Nanobody variants against the SRCR domain of human SCART1

The starting design is a 126-residue nanobody that rests on an SRCR domain of SCART1, the human scavenger receptor cysteine-rich domain-containing protein, using its framework as well as its CDR loops. All structures and outcomes here are computed predictions, not measurements, and real binding may differ.

Target sequence: LRLREGQSRCDGRVEVSLDGVWGRVLDDAWDLRGAGVVCRQLGCRGAQQAYDAPAPSRGSVQVALSRVRCLGTETRLTQCNVSATLQEPAGTSRDAGVVCS

Starting design: EVQLVESGGGLVQPGGSLRLSCAASGRTFSTYAMAWFRQAPGQEREFVAGILSKSGMQLYADSVRGRFTNSRDNSKNTLYLQMNSLRAEDTAVYYCAAIFPVDDDPDSPPELEYYWGQGTLVTVSS

This is the structural model for those sequences.
Amino acid sequence: LRLREGQSRCDGRVEVSLDGVWGRVLDDAWDLRGAGVVCRQLGCRGAQQAYDAPAPSRGSVQVALSRVRCLGTETRLTQCNVSATLQEPAGTSRDAGVVCS
Amino acid sequence: EVQLVESGGGLVQPGGSLRLSCAASGRTFSTYAMAWFRQAPGQEREFVAGILSKSGMQLYADSVRGRFTNSRDNSKNTLYLQMNSLRAEDTAVYYCAAIFPVDDDPDSPPELEYYWGQGTLVTVSS
């Protein structure tokens, strides 16, 4: 798990490692519960913001979590109720972003 | 090279079940994932289900999650897709895929290379 294109290690666009391949997190209802799991997993403080980030301009887009539903208590993002894809998403999907405290 | 042969497609009523098989041969041990994709007429091919080779993590598209179960028998090099609670929108040609990492430039993001079977038709119709 890592954050990209942010001002610090604790804010930015969420990426998840799936068997060593960095994937995107695409979710149409991204919320503070998922953001909280991300911030906690990274050793950052709690989530201040969950936002829609612009898609990366370059890099692999062949792996993604396509829906993420967290209770908020999970210790890792992949333990949430997730759906995924192993192909480039069609259309104008938006990436999950976080700002941790 | 890897060869993939799908079987098990057919006509089934809505709410019914069907089990697809994919026999894999050749270079099967270095995959990143084995997966099922499908393509309905006039639509782009879409991901259905996959199993990551290293961890065994199962991935599902949201549209099939809870209804389809992907599994793999490594002793037979065979991938299975159990499809339950089938709906008309599941009608498609289903393709098995072997997915490999492309490691030709360490300075680039990793890319995946896909090998496809010929497909098996599933029709869900009353």

Numbering runs sequentially along each chain and follows no antibody scheme. The binder's Y32 in CDR1 and L52, K54, S55 and M57 in CDR2 gather around target L18, D19 and V21. Binder F37, R45, F47, L59 and Y60 lie along target residues A84 to Q87, while binder D62 and R65 make polar contacts with target R67 and N81 to S83. In CDR3, I99 and Y114 meet target L86, P109 touches target G59, and L112 holds target Q62. Every change is to the binder, and each variant is made from, and compared with, the best design so far.

The first variant, Y32E/K54R/L112K, is predicted to be a far worse binder. The model cannot place it reliably, so there are no new contacts to read. Binder Y32 had lain against target L18, D19 and V21, and a glutamate there may be repelled by D19, though the other two changes could also contribute.

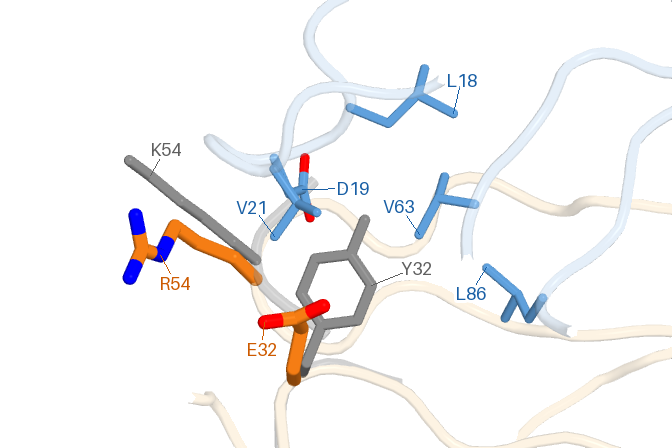
Y32E and K54R laid onto the earlier pose near target L18, D19 and V21, with old side chains gray, new ones orange and target residues blue. Here and below, any dashes link polar atoms that lie close in one sampled model; the text counts only contacts that most of the models share.

The predicted effect of K54R/P109F is stronger binding. Where the proline touched only target G59, F109 spreads over target E15, W22, G23, R24, P56, R58 and V61. Nearby, binder P106 gains a backbone hydrogen bond to target W22, and binder D107 a salt bridge to target R2. Binder R54 adds a hydrogen bond to the backbone of target D19. The ring's broad packing looks like the larger contribution, but the changes are not tested apart. Both are carried forward.

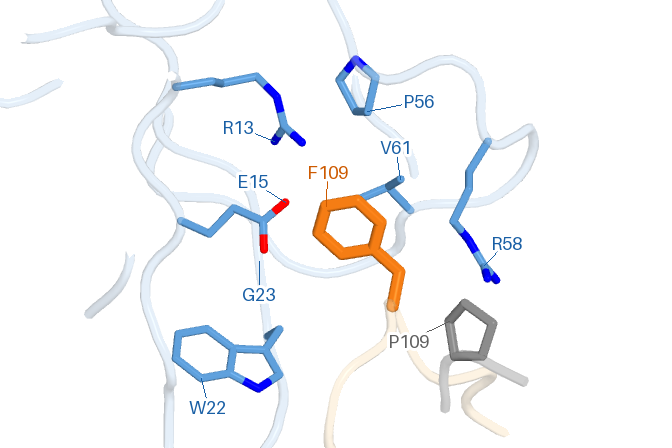
P109F with target E15, W22, G23, P56, R58 and V61.

With R54H/D107G/F109P installed, the design is predicted to bind less well. Binder H54 stays on target D19 with less hydrogen bonding, while neither G107 nor the restored proline keeps a lasting contact. Binder P106 also lets go of target W22, which fits the idea that the phenylalanine anchors this part of CDR3.

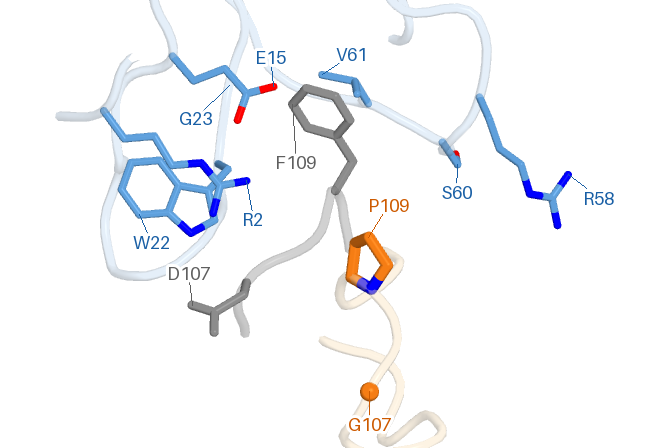
F109P and D107G with target R2, E15, W22, R58 and V61.

Y32E/S55N is computed to be much looser than the best design so far. Again no trustworthy pose emerges. Binder S55 had hydrogen-bonded to target D19, and Y32 to the backbone of target L18. Both variants with glutamate at 32 behave this way, strengthening the suspicion that an acid is unwelcome there.

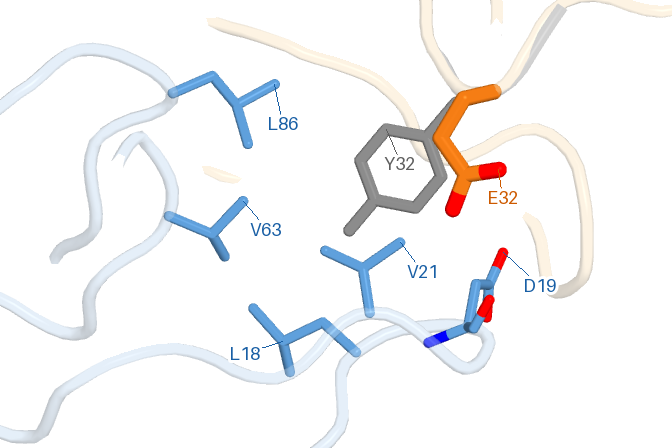
Y32E laid onto the earlier pose beside target L18, D19 and V21.

P106L/F109Y/L112H is expected to be a much poorer binder. Binder L106 loses the backbone bond to target W22, H112 only grazes target Q62 and its neighbours, and Y109 retains just target V61 from the phenylalanine's patch. The added hydroxyl may not fit, or losing the rigid proline may reshape the loop.

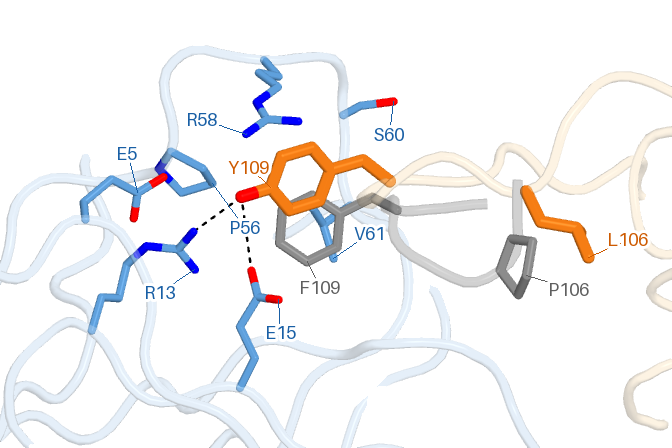
F109Y and P106L with target E15, P56, R58 and V61.

The predicted effect of M57Y/D107W is far weaker binding. The methionine lay on target L18 and T78, whereas Y57 sits against target D19, and binder Y32 and L52 lose contacts with L18. Binder W107 gives up the salt bridge to target R2 and makes a backbone bond to target R4. The stiff ring at 57 may disturb a fit that flexible methionine allows.

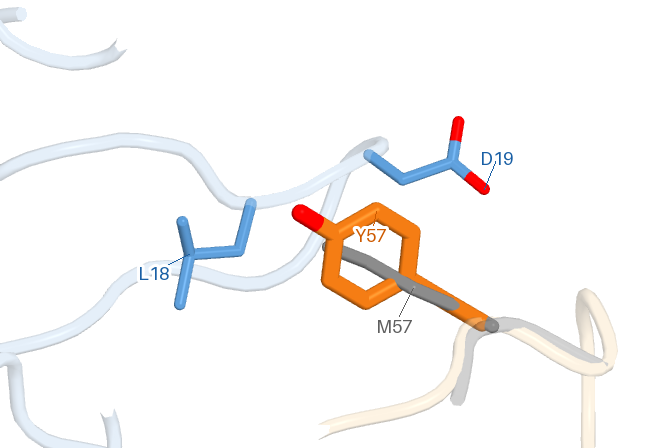
M57Y beside target L18 and D19, with the old binder laid onto the new pose.

With Y32A/S108T, the modelled binder is far inferior. Alanine only brushes target V21 and loses the tyrosine's bond to target L18, while position 108 remains marginal. Binder F37 and F47 slip off target Q87, so removing bulk at 32 may unsettle the wider interface.

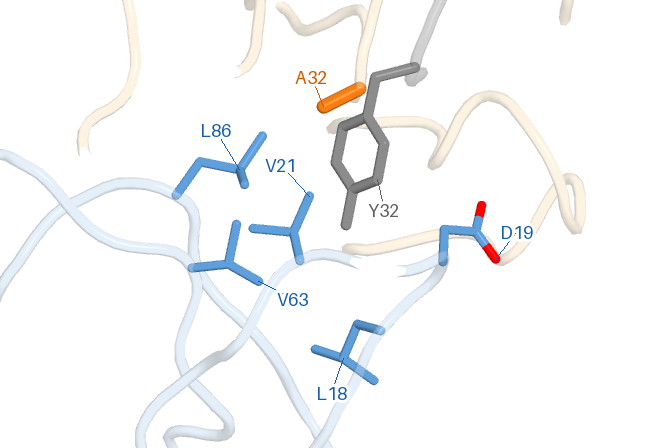
Y32A with target L18, D19 and V21.

L52F/S108A/P110M is expected to bind much more loosely. Binder F52 still lies on target L18 and D19, M110 still meets target V21, and A108 gives up only faint contacts. The local contacts explain little, but binder F37, F47 and M57 each lose packing, perhaps because the larger side chains push the surfaces apart.

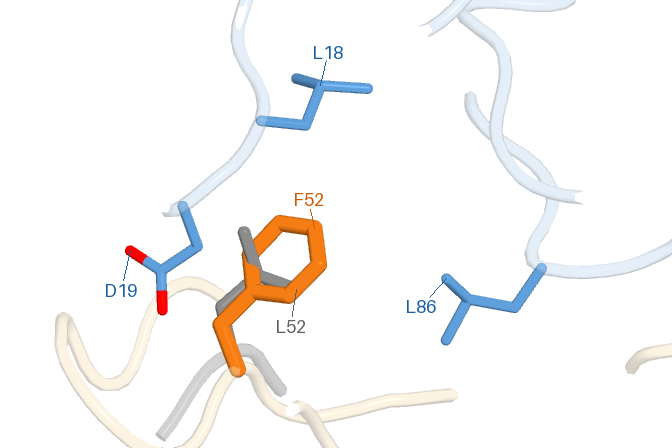
L52F with target L18, D19 and L86.

P110S/Y114W is predicted to be a worse binder. Serine abandons the proline's packing on target V21. Binder W114 hydrogen-bonds to target Q62 and leans on target L86, but lacks the tyrosine's bond to the L86 backbone. Binder I99, P106 and L112 also lose contacts, suggesting that CDR3 sits less well as a whole.

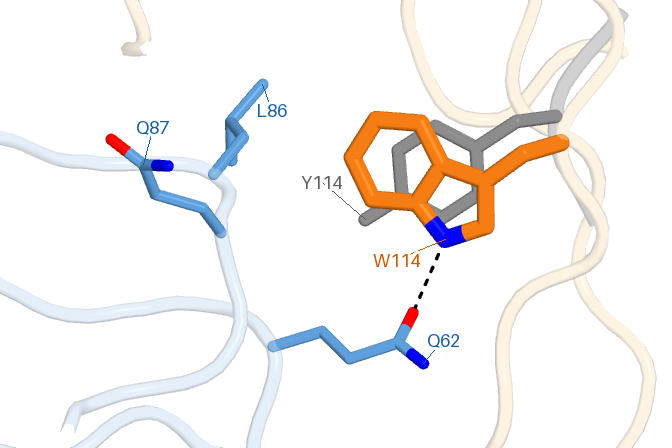
Y114W with target Q62, L86 and Q87.

D107G/S108G is expected to leave binding about the same. Binder G107 keeps the backbone bond to target R2 without the salt bridge, and G108 is as peripheral as the serine. Binder D105 picks up a salt bridge to target R58, which may compensate. The side chain at 107 seems dispensable here, but the variant is not kept.

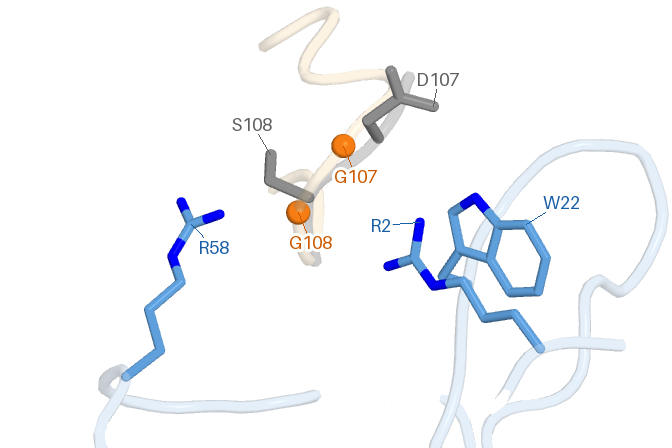
D107G and S108G with target R2, W22 and R58.

With Q58K/S108E in place, the design is predicted to be a better binder. Binder position 58, in CDR2, has no lasting contact before or after. Binder E108 turns a glancing contact into a salt bridge with target R58, although binder D107 loses its own with target R2. Charge pairing is a plausible source of the gain, but an indirect effect of the lysine cannot be excluded. Both changes are carried forward.

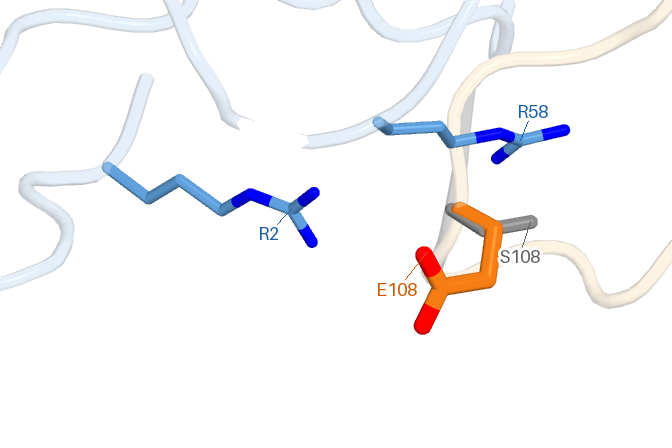
S108E with target R2 and R58.

Y32L/L59A is modelled as far looser than the best design so far. Binder L32 keeps target V21 but loses L18 and D19, and A59 no longer reaches target L86. Binder F37 and R45 come away from target Q87, and F47 from target A84. Shortening residue 59 may remove support for that framework contact.

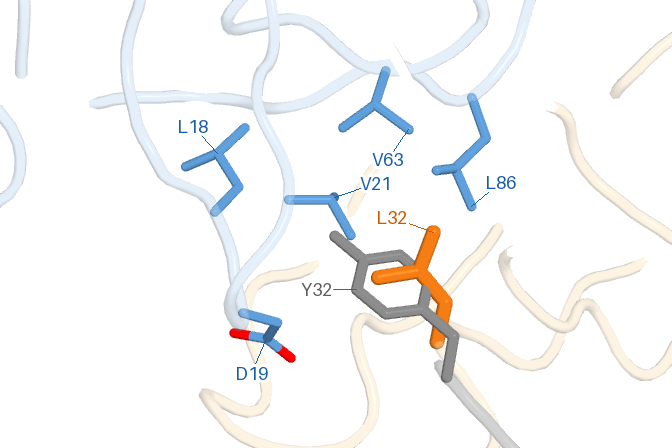
Y32L with target L18, D19 and V21.

Y32Q/L59M is expected to bind much less well. Binder Q32 preserves the bond to target L18 and the contact with V21, and M59 covers target A84, T85 and L86. Yet the same framework contacts disappear, so reaching the original partners does not seem sufficient.

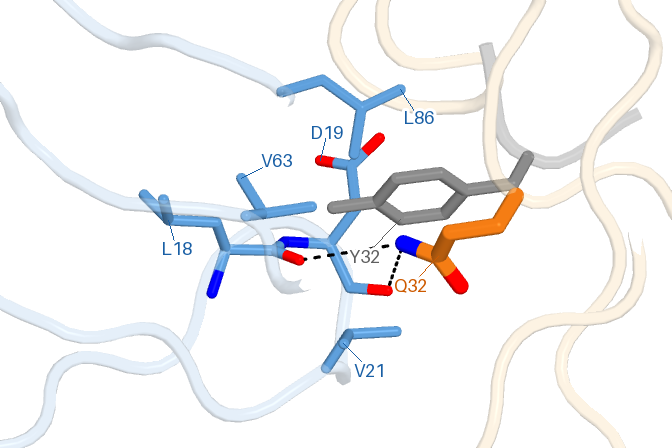
Y32Q with target L18, D19 and V21.

The predicted effect of R54T/Y114N is much weaker binding. Binder T54 touches target D19 without hydrogen bonding, and the short N114 leaves target Q62 and L86 for V61. The nanobody shifts and loses framework contacts with target A84 and Q87, plausibly because two separate anchors weaken together.

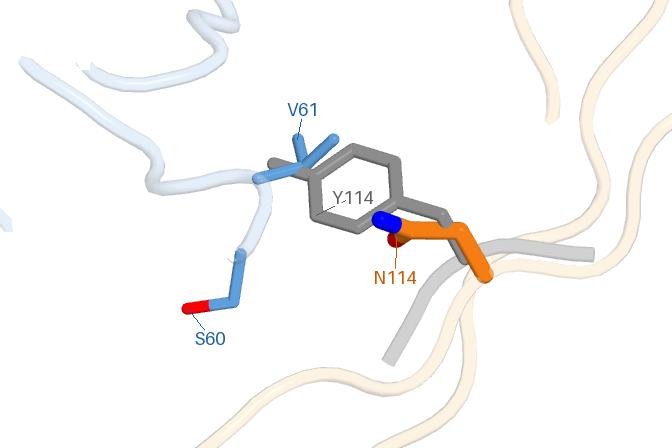
Y114N near target S60 and V61, with the old binder laid onto the new pose.

With L52M/S55A/L112P, the predicted binder is inferior. Binder M52 moves off target L18 toward V21 and V63. Alanine at 55 lacks the hydroxyl that bonded to target D19, and proline at 112, which has no amide hydrogen, loses the backbone bond to target Q62. New contacts from binder Y32 and G56 apparently do not make up the difference.

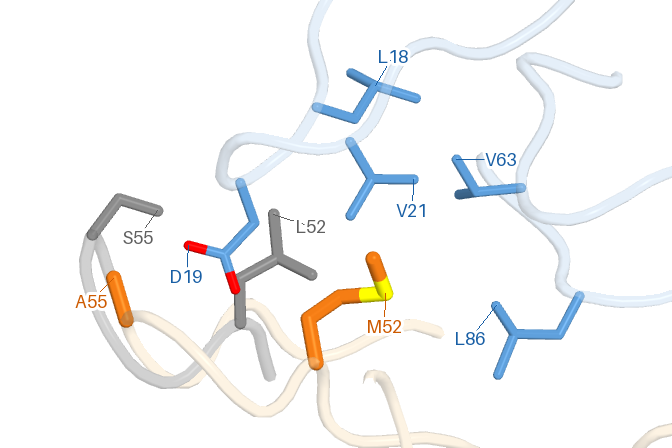
L52M and S55A with target L18, D19, V21 and V63.

R54L/L59F is computed to be a far looser binder. Binder L54 keeps its backbone bond to target D19 but loses the arginine's extra bond and its positive charge. Binder F59 covers target A84 to L86, while binder M57 and D62 lose packing on target T78 and S83. The ring may crowd this area, though these modest differences do not fully explain so large a drop.

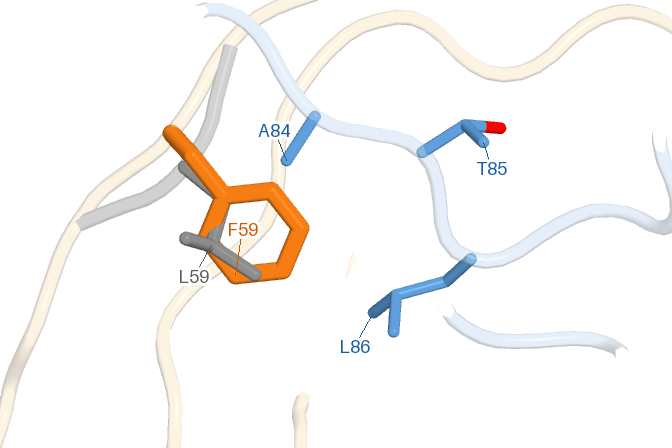
L59F with target A84, T85 and L86.

S53T/L59A/E108D is modelled as a much worse binder. Binder position 53 stays at the edge of target D19, A59 again loses target L86, and the shorter D108 makes no salt bridge to target R58. Binder F37 and F47 lose packing too, echoing the earlier variant with alanine at 59.

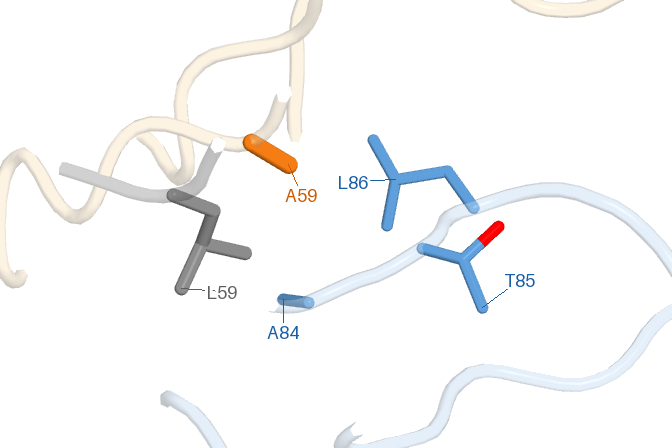
L59A with target A84, T85 and L86.

The expected effect of F29D/Y32L/P101V is stronger binding. Binder position 29 has no lasting target contact either way, L32 rests on target V21 without the tyrosine's bond to L18, and V101 just brushes V21. The salt bridge from binder E108 to target R58 also disappears, so the contacts do not explain the gain. Leucine at 32 is evidently acceptable in this company, which points toward L59A as the problem in their earlier pairing. All three changes are carried forward.

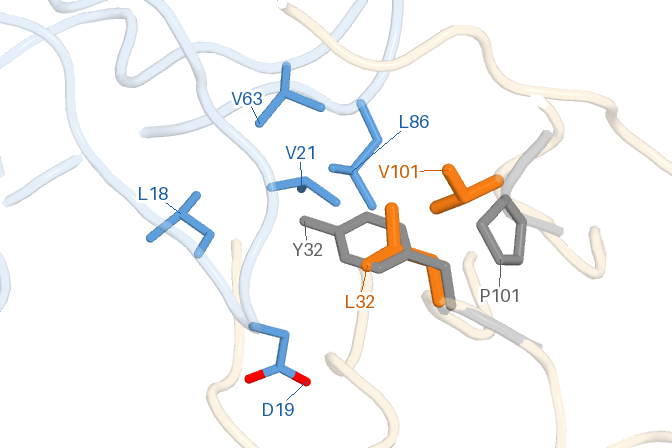
Y32L and P101V with target L18, D19 and V21.

With S55Y/I99F/L112N installed, the design is expected to bind far less well. Binder Y55 loses the serine's side-chain bond to target D19, F99 moves from target L86 to Q62, and N112 leaves Q62 for target S60. The pose shifts, pulling binder L32 off target V21 and R54 off D19, perhaps to accommodate the two new rings.

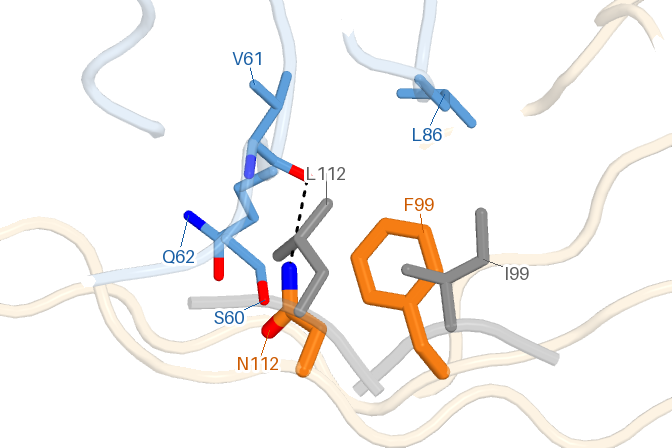
L112N and I99F near target S60, Q62 and L86, with the old binder laid onto the new pose.

The best design overall carries F29D/Y32L/K54R/Q58K/P101V/S108E/P109F. It has a confidently modelled interface and is predicted to bind far better than the starting design.

Final design: EVQLVESGGGLVQPGGSLRLSCAASGRTDSTLAMAWFRQAPGQEREFVAGILSRSGMKLYADSVRGRFTNSRDNSKNTLYLQMNSLRAEDTAVYYCAAIFVVDDDPDEFPELEYYWGQGTLVTVSS

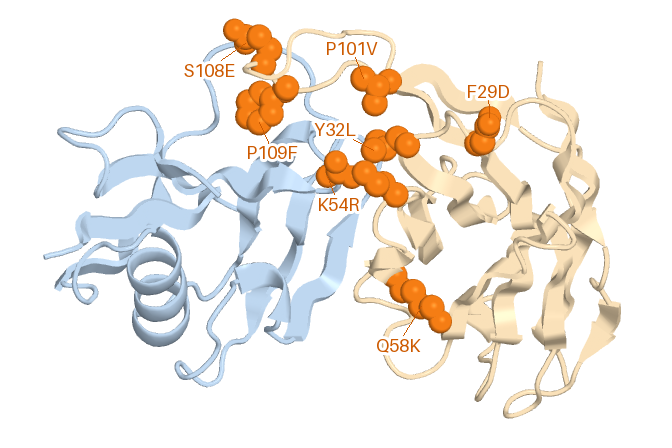
The final complex, with the target pale blue, the binder pale orange and side chains that differ from the start as orange spheres.

The predictions favor a binder that holds three parts of this target together, although no change was tested alone and each preference is an inference. Along target A84 to Q87, they favor keeping binder F37, R45, F47 and Y60, with D62 and R65 supplying the adjoining polar contacts. Leucine suits binder position 59, where every variant with a smaller, more flexible or aromatic replacement fares far worse.

Around target L18, D19 and V21, the predictions favor aliphatic side chains at binder 52 and 57, arginine at 54, and a small hydrogen-bonding serine at 55. Position 32 can take tyrosine or, alongside D29 and V101, leucine. Glutamate or alanine at 32 and aromatic rings at 52, 55 or 57 are best avoided.

In CDR3, they favor phenylalanine at 109 against the target patch around W22 and V61, flanked by prolines at 106 and 110, with I99, L112 and Y114 holding target L86 and Q62. Acidic residues at binder 107 and 108 can pair with target R2 and R58, but neither salt bridge survives in the final model. They appear to matter less than preserving the packing and backbone hydrogen bonds across all three regions.